The target is an NR LBD domain-containing protein from Strongyloidea.

Target sequence: MLDQLLKPMREMQIDITEFAAFKTIFFLNPDADDVTSASKQTLSEGRSSVTNALYRYMLRKREAEEAGDRFGRLLLLGTVLATMAVEMKEAVLVADFFDQIKFTTFAKQLLFGIKQE

Starting binder sequence: MRRRRRSGDEEEDEELLARAIIFSAKMEKSLKKLVKRAAKTGNPETIKQAMVHLILFAIQKEL

Backbone model:
């Protein structure tokens, strides 16, 4: 299930800095439900700053062509993440698992590797 | 038009990336609250956001 992200990230040898930046880019979501127009601008600027810092980090370690390829590959994995999140959301909704118990069980499986009893 | 000095620009980037690492660790501690909120409301967008964070947490544990 997670191999679509995990395998390429391992093959790329994504480091802690790169993963944290990738994760932060997704946390800075200007399109969230309760985000004001002013907050959208601030979140967008923050996301751009982290994105640019990530690219320059890759450039410091690699030749430009190689860094550009790595940067593009990592950002494209962002689309895999988004698709996977939608698919998992749909599975929860389609399985008629709208109550708190079923969603919490699924979340526990991902957070702690604990299978639901 | 003059670009920033190389050392100053690099220091700014390093600080930002260090903050990203710290933020990532703090978000892991807050993830349980996000999951509870998604489960309580049942809002599809909130569930999707919770899934993003859950997937990233699981990936980090396996890297």
């Amino acid at each position: 299930m997670l191999d679509q992200l995990l395998k390429p990230m391992r093959e790329m040898q994504i480091d802690i800095t790169e993963f944290a930046a990738f994760k932060t880019i997704f946390f800075l979501n200007p399109d969230a439900d309760d985000v004001t127009s002013a907050s959208k601008q601030t979140l967008s600027e923050g996301r751009s700053s982290v994105t640019n810092a990530l690219y320059r980090y890759m450039l410091r370690k690699r030749e430009a062509e190689e860094a550009g390829d790595r940067f593009g590959r990592l950002l494209l994995l962002g689309t895999v993440l988004a698709t996977m999140a939608v698919e998992m959301k749909e599975a929860v909704l389609v399985a008629d698992f709208f109550d708190q118990i079923k969603f919490t069980t699924f979340a526990k499986q991902l957070l702690f590797g604990i299978k639901q009893e | 038009m003059r670009r920033r000095r190389r050392s100053g620009d690099e220091e700014e980037d390093e600080e930002l990336l260090a903050r990203a690492i710290i933020f990532s660790a703090k978000m892991e501690k807050s993830l349980k609250k996000l999951v509870k909120r998604a489960a309580k409301t049942g809002n599809p967008e909130t569930i999707k956001q919770a899934m993003v964070h859950l997937i990233l947490f699981a990936i980090q544990k396996e890297l």

None of these binders has been made or assayed, so every structure and binding effect described here is a prediction.

## Design 1: position 17

Mutating the binder's leucine 17 to isoleucine is predicted to impair binding. On the binder's first helix, Leu17 rests against target Thr17, Ala53 and Tyr57. Isoleucine, which branches closer to the backbone, loses Ala53, so shape probably matters here as well as hydrophobicity. The starting design remains the current lead.

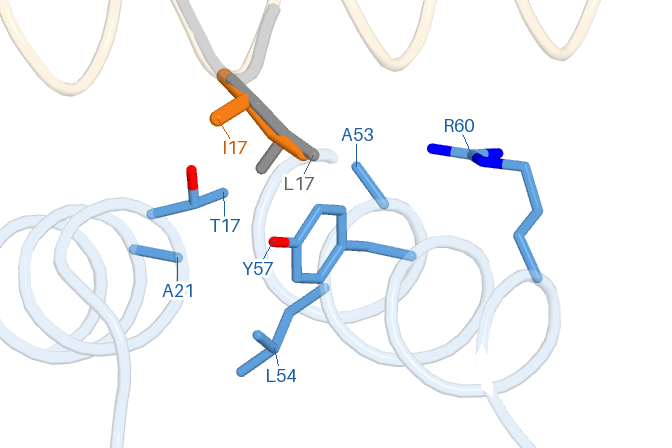
Leucine 17 to isoleucine near target Thr17, Ala53 and Tyr57, with the old side chain gray, the new one orange and target residues blue. Here and below, any dashes link polar atoms that lie close in one sampled model; the text follows the consensus of the predictions, so the two can differ.

## Design 2: position 14

With glutamate 14 changed to arginine, predicted binding is essentially unchanged. The glutamate only grazes target Arg60, and the arginine makes no lasting contact. Reversing a charge seems to matter little at so peripheral a position, and the mutation is not kept.

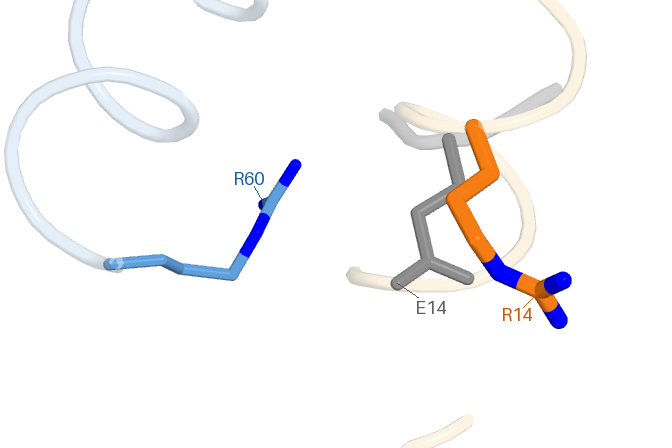
Glutamate 14 to arginine, shown with target Arg60.

## Design 3: position 24

Changing serine 24 to glutamate is expected to give a weaker binder. The serine donates or accepts a hydrogen bond with target Lys23. Glutamate touches target Phe19 and Lys23 but loses that bond and forms no salt bridge, suggesting that a small polar side chain fits better than a long charged one.

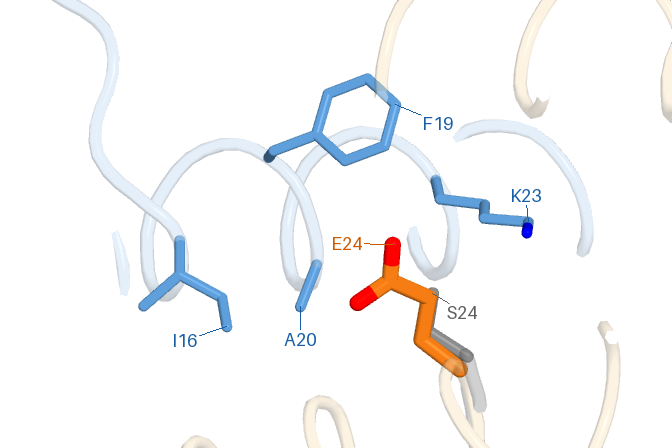
Serine 24 to glutamate, beside target Phe19, Ala20 and Lys23.

## Design 4: position 54

Predicted binding is reduced when leucine 54 becomes arginine. From the binder's second helix, Leu54 meets a hydrophobic patch formed by target Ala107, Leu110 and Leu111. Arginine still reaches both leucines but loses Ala107, and its charge is probably poorly accommodated among these nonpolar groups.

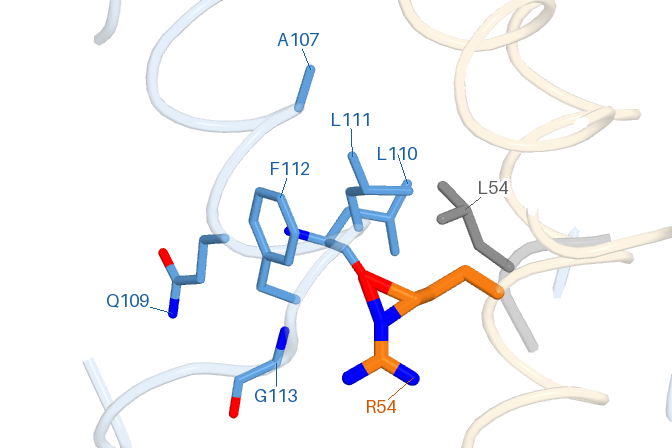
Leucine 54 to arginine, with target Ala107, Leu110 and Leu111.

## Design 5: position 35

Mutating valine 35 to aspartate is predicted to impair binding severely. The valine sits in light contact with target Phe103 and Ala107, while aspartate lies against Thr104 and Ala107. Stripping water from a carboxylate near this largely nonpolar surface is likely costly. The distant salt bridge from binder Asp13 to target Arg60 also disappears.

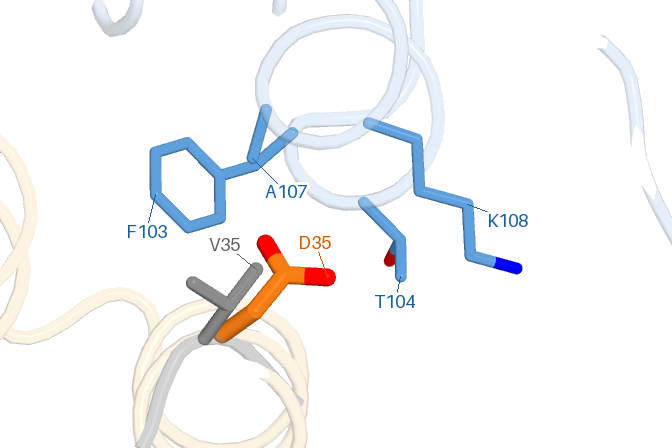
Valine 35 to aspartate, near target Phe103, Thr104 and Ala107.

## Design 6: position 13

The design that changes aspartate 13 to asparagine is expected to be a weaker binder. Asp13 forms salt bridges with target Arg56 and Arg60. Asparagine, similar in size but neutral, touches target Ala53 and Arg56 without either bridge. Binder Glu14 now pairs with Arg60, but apparently cannot make up for the missing charge.

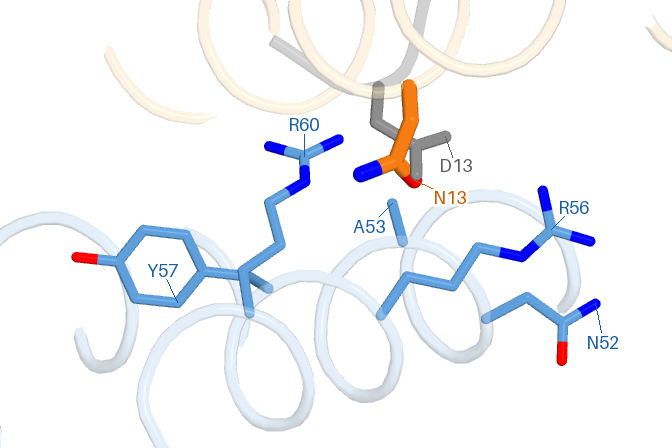
Aspartate 13 to asparagine, with target Ala53, Arg56 and Arg60.

## Design 7: position 16

Changing leucine 16 to isoleucine is predicted to improve binding. Isoleucine keeps the leucine's contacts with target Ser49 and Val50 and adds Ala53, so its branching seems to suit this stretch of helix. Farther away, binder Pro44 gains contact with target Leu93. This design becomes the current lead, and Ile16 is carried forward.

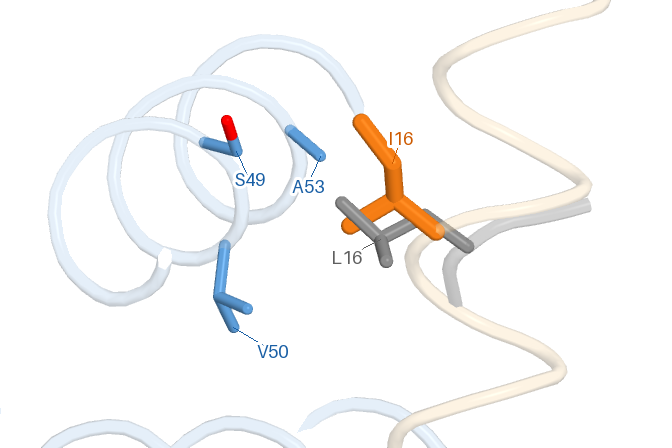
Leucine 16 to isoleucine, against target Ser49, Val50 and Ala53.

## Design 8: position 59

When isoleucine 59 becomes phenylalanine, predicted binding is sharply reduced. Ile59 nestles among target Leu2, Leu5, Leu6 and Phe19. The aromatic ring loses Leu2, and contacts rearrange as far away as target Phe103. The pocket may be too tight for a larger, rigid group.

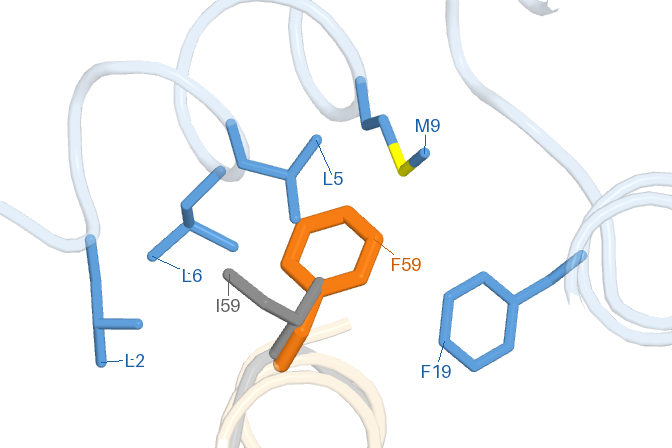
Isoleucine 59 to phenylalanine, among target Leu2, Leu5, Leu6 and Phe19.

## Design 9: position 48

Replacing lysine 48 with alanine is expected to produce a stronger binder. The lysine lies against target Ala85 and Lys89, bringing like charges together. Alanine still touches Lys89, which now forms a salt bridge with binder Glu45. Removing the positive charge plausibly relieves repulsion and favors that pairing. The current lead now carries both Ile16 and Ala48.

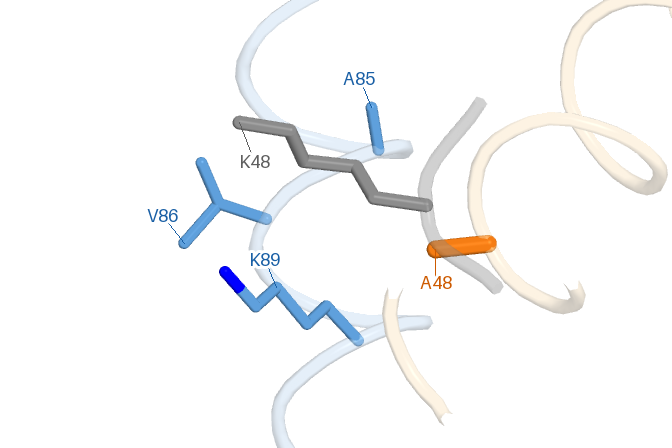
Lysine 48 to alanine, beside target Ala85, Val86 and Lys89.

## Design 10: position 60

Mutating glutamine 60 to serine is predicted to impair binding. Both side chains touch target Phe19, so the local contacts offer no clear explanation. The shorter serine may cover less of the ring, and elsewhere binder Ala39 and Pro44 lose touch with target Phe103 and Val92, respectively.

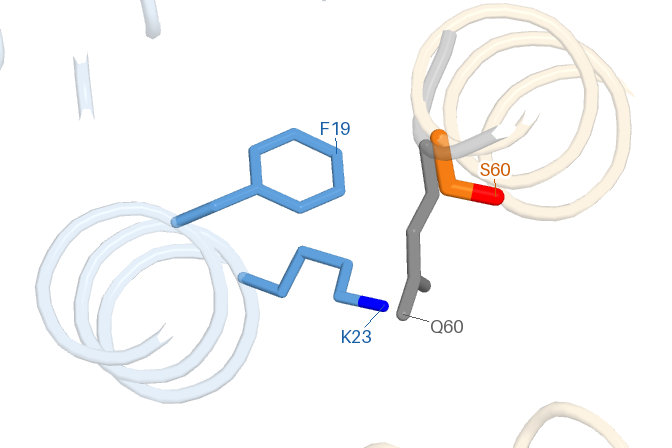
Glutamine 60 to serine, with target Phe19 and Lys23.

## Design 11: position 21

Predicted binding stays about the same when isoleucine 21 becomes arginine. The arginine preserves the contact with target Ala20 and adds a hydrogen bond to target Thr17. A new hydrogen bond need not bring a net gain, since it replaces bonds to water. The current lead keeps Ile21.

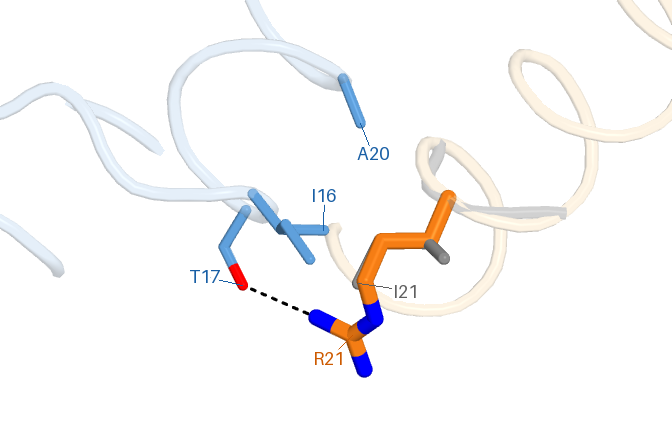
Isoleucine 21 to arginine, near target Thr17 and Ala20.

## Design 12: position 39

Changing alanine 39 to glutamate leaves predicted binding much as it was. Both residues touch target Phe103 and share a backbone hydrogen bond with Gln100, and glutamate adds a hydrogen bond to Thr104. The site appears to have room for a charged side chain without rewarding it, so Ala39 stays.

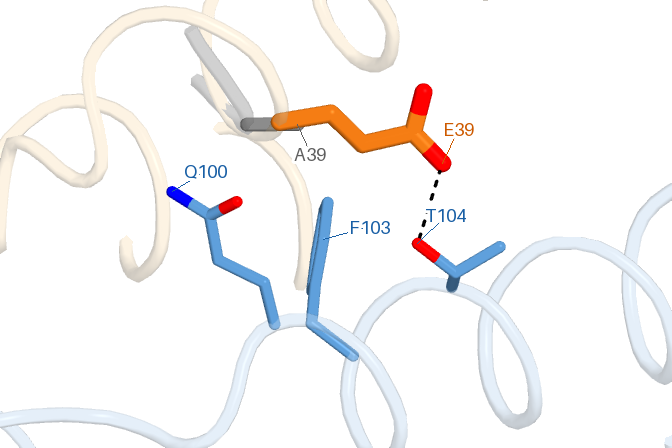
Alanine 39 to glutamate, with target Gln100, Phe103 and Thr104.

## Design 13: position 44

The mutation of proline 44 to leucine is expected to give a much weaker binder. Pro44, early in the second helix, touches target Val92 and Leu93. Leucine also reaches target Asp96 and Phe103, but binder Leu31 and Val35 lose their contacts with target Leu111 and Phe103. Extra bulk, or the loss of proline's rigidity, may unsettle how the helices sit.

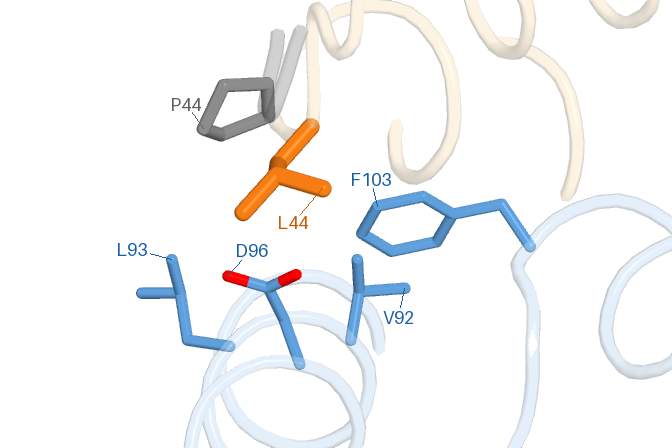
Proline 44 to leucine, among target Val92, Leu93, Asp96 and Phe103.

## Design 14: position 35

Mutating valine 35 to threonine is predicted to impair binding. In the current lead the valine touches target Phe103, whereas threonine has no persistent partner, and binder Ala38 and Ala39 also leave that ring. Threonine resembles valine in shape, so this result, like the aspartate one, points to a need for a nonpolar side chain.

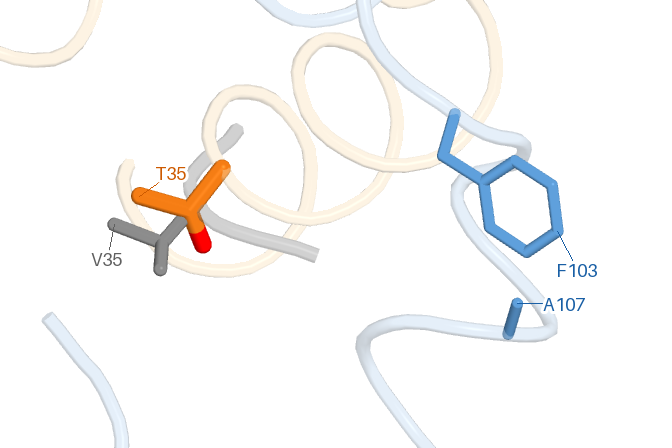
Valine 35 to threonine, near target Phe103 and Ala107.

## Design 15: position 23

With phenylalanine 23 changed to leucine, predicted binding is roughly unchanged. Either side chain leans on target Thr24, suggesting that an aromatic ring is not essential here. The current lead retains its phenylalanine.

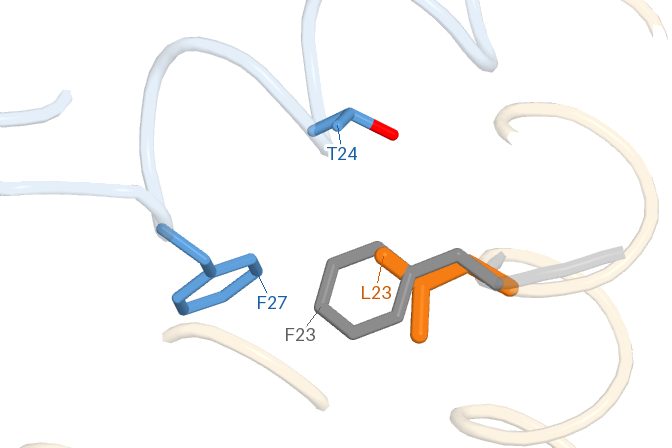
Phenylalanine 23 to leucine, beside target Thr24 and Phe27.

## Design 16: position 24

Predicted binding is greatly reduced by mutating serine 24 to arginine. The arginine keeps contact with target Ala20 but gives up the hydrogen bonding to target Lys23, and nearby binder Ala20 and Ile21 lose contacts too. As with glutamate, a long side chain probably crowds the site, and here charge repulsion from Lys23 may add to the cost.

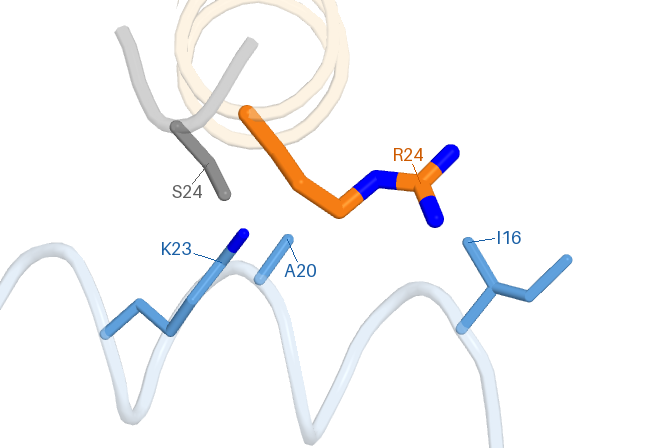
Serine 24 to arginine, with target Ala20 and Lys23.

## Design 17: position 54

Changing leucine 54 to glutamine is predicted to impair binding substantially. In the current lead, Leu54 is surrounded by target Phe103, Phe106, Ala107, Leu110 and Leu111. Glutamine holds on to none of them, and binder Leu31, Val35 and Ala38 also lose contacts with this patch. Together with the arginine result, this suggests that polar groups are unwelcome here, whether charged or neutral.

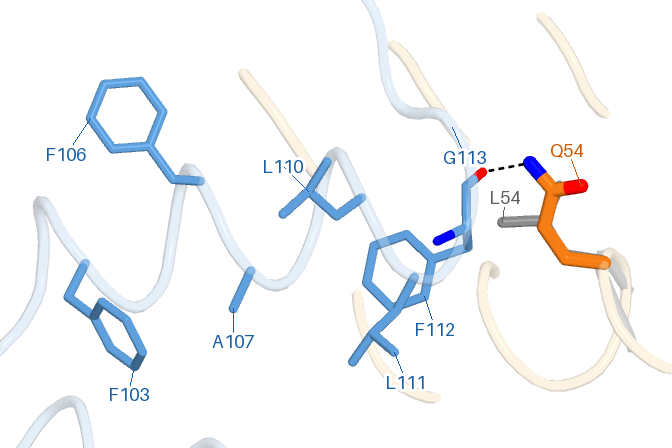
Leucine 54 to glutamine, with target Phe103, Phe106, Ala107, Leu110 and Leu111.

## Design 18: position 53

The design with histidine 53 changed to isoleucine is expected to be a far weaker binder. Both residues touch target Phe27, so that contact alone does not explain the drop. Binder Ser24, Leu31 and Val35 lose contacts, hinting that histidine's flat, polar ring may help seat the two helices. The current lead stands.

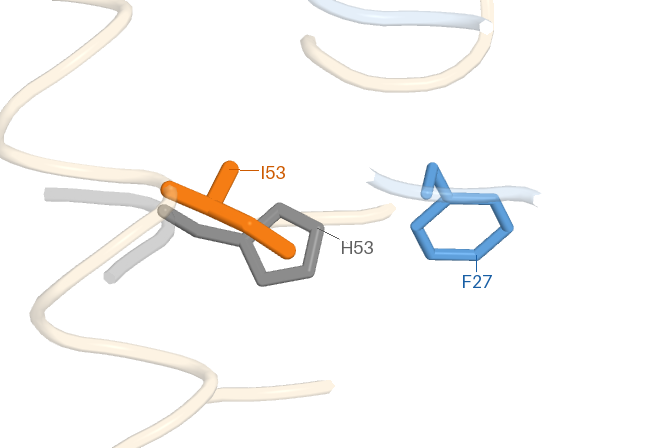
Histidine 53 to isoleucine, next to target Phe27.

## What the target wants

The best design overall is design 9, which combines leucine 16 to isoleucine with lysine 48 to alanine. It is expected to be a much stronger binder than the starting design, and its interface is predicted with confidence.

Final binder sequence: MRRRRRSGDEEEDEEILARAIIFSAKMEKSLKKLVKRAAKTGNPETIAQAMVHLILFAIQKEL

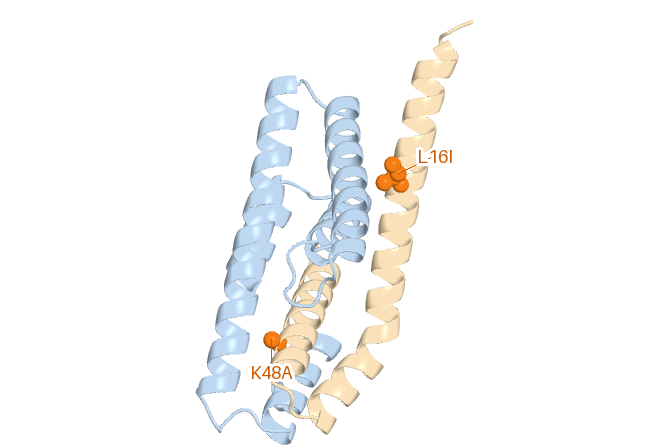
The final complex, with the target pale blue, the binder pale orange and the side chains that differ from the start as orange spheres.

The predictions favor a hydrophobic core with closely matched shapes. On the binder, that means leucine at 54 and valine at 35 for the patch around target Phe103, isoleucine at 59 by target Leu5, Leu6 and Phe19, and isoleucine at 16 with leucine at 17 around target Ala53. Binder Met51, Val52, Ile55, Leu56 and Leu63 also contribute to this surface, though they were never varied.

Around the core, the predictions favor binder Asp13 facing target Arg56 and Arg60, a small hydrogen-bonding serine at 24 by target Lys23, and a small neutral residue at 48, where target Lys89 can pair with binder Glu45. Binder Pro44, His53 and Gln60 are best retained, while positions 14, 21, 23 and 39 each tolerate the substitution tried. The changes predicted to hurt, and so to be avoided, include polar groups at 35 or 54, long charged side chains at 24, extra bulk at 44 or 59, and loss of the negative charge at 13.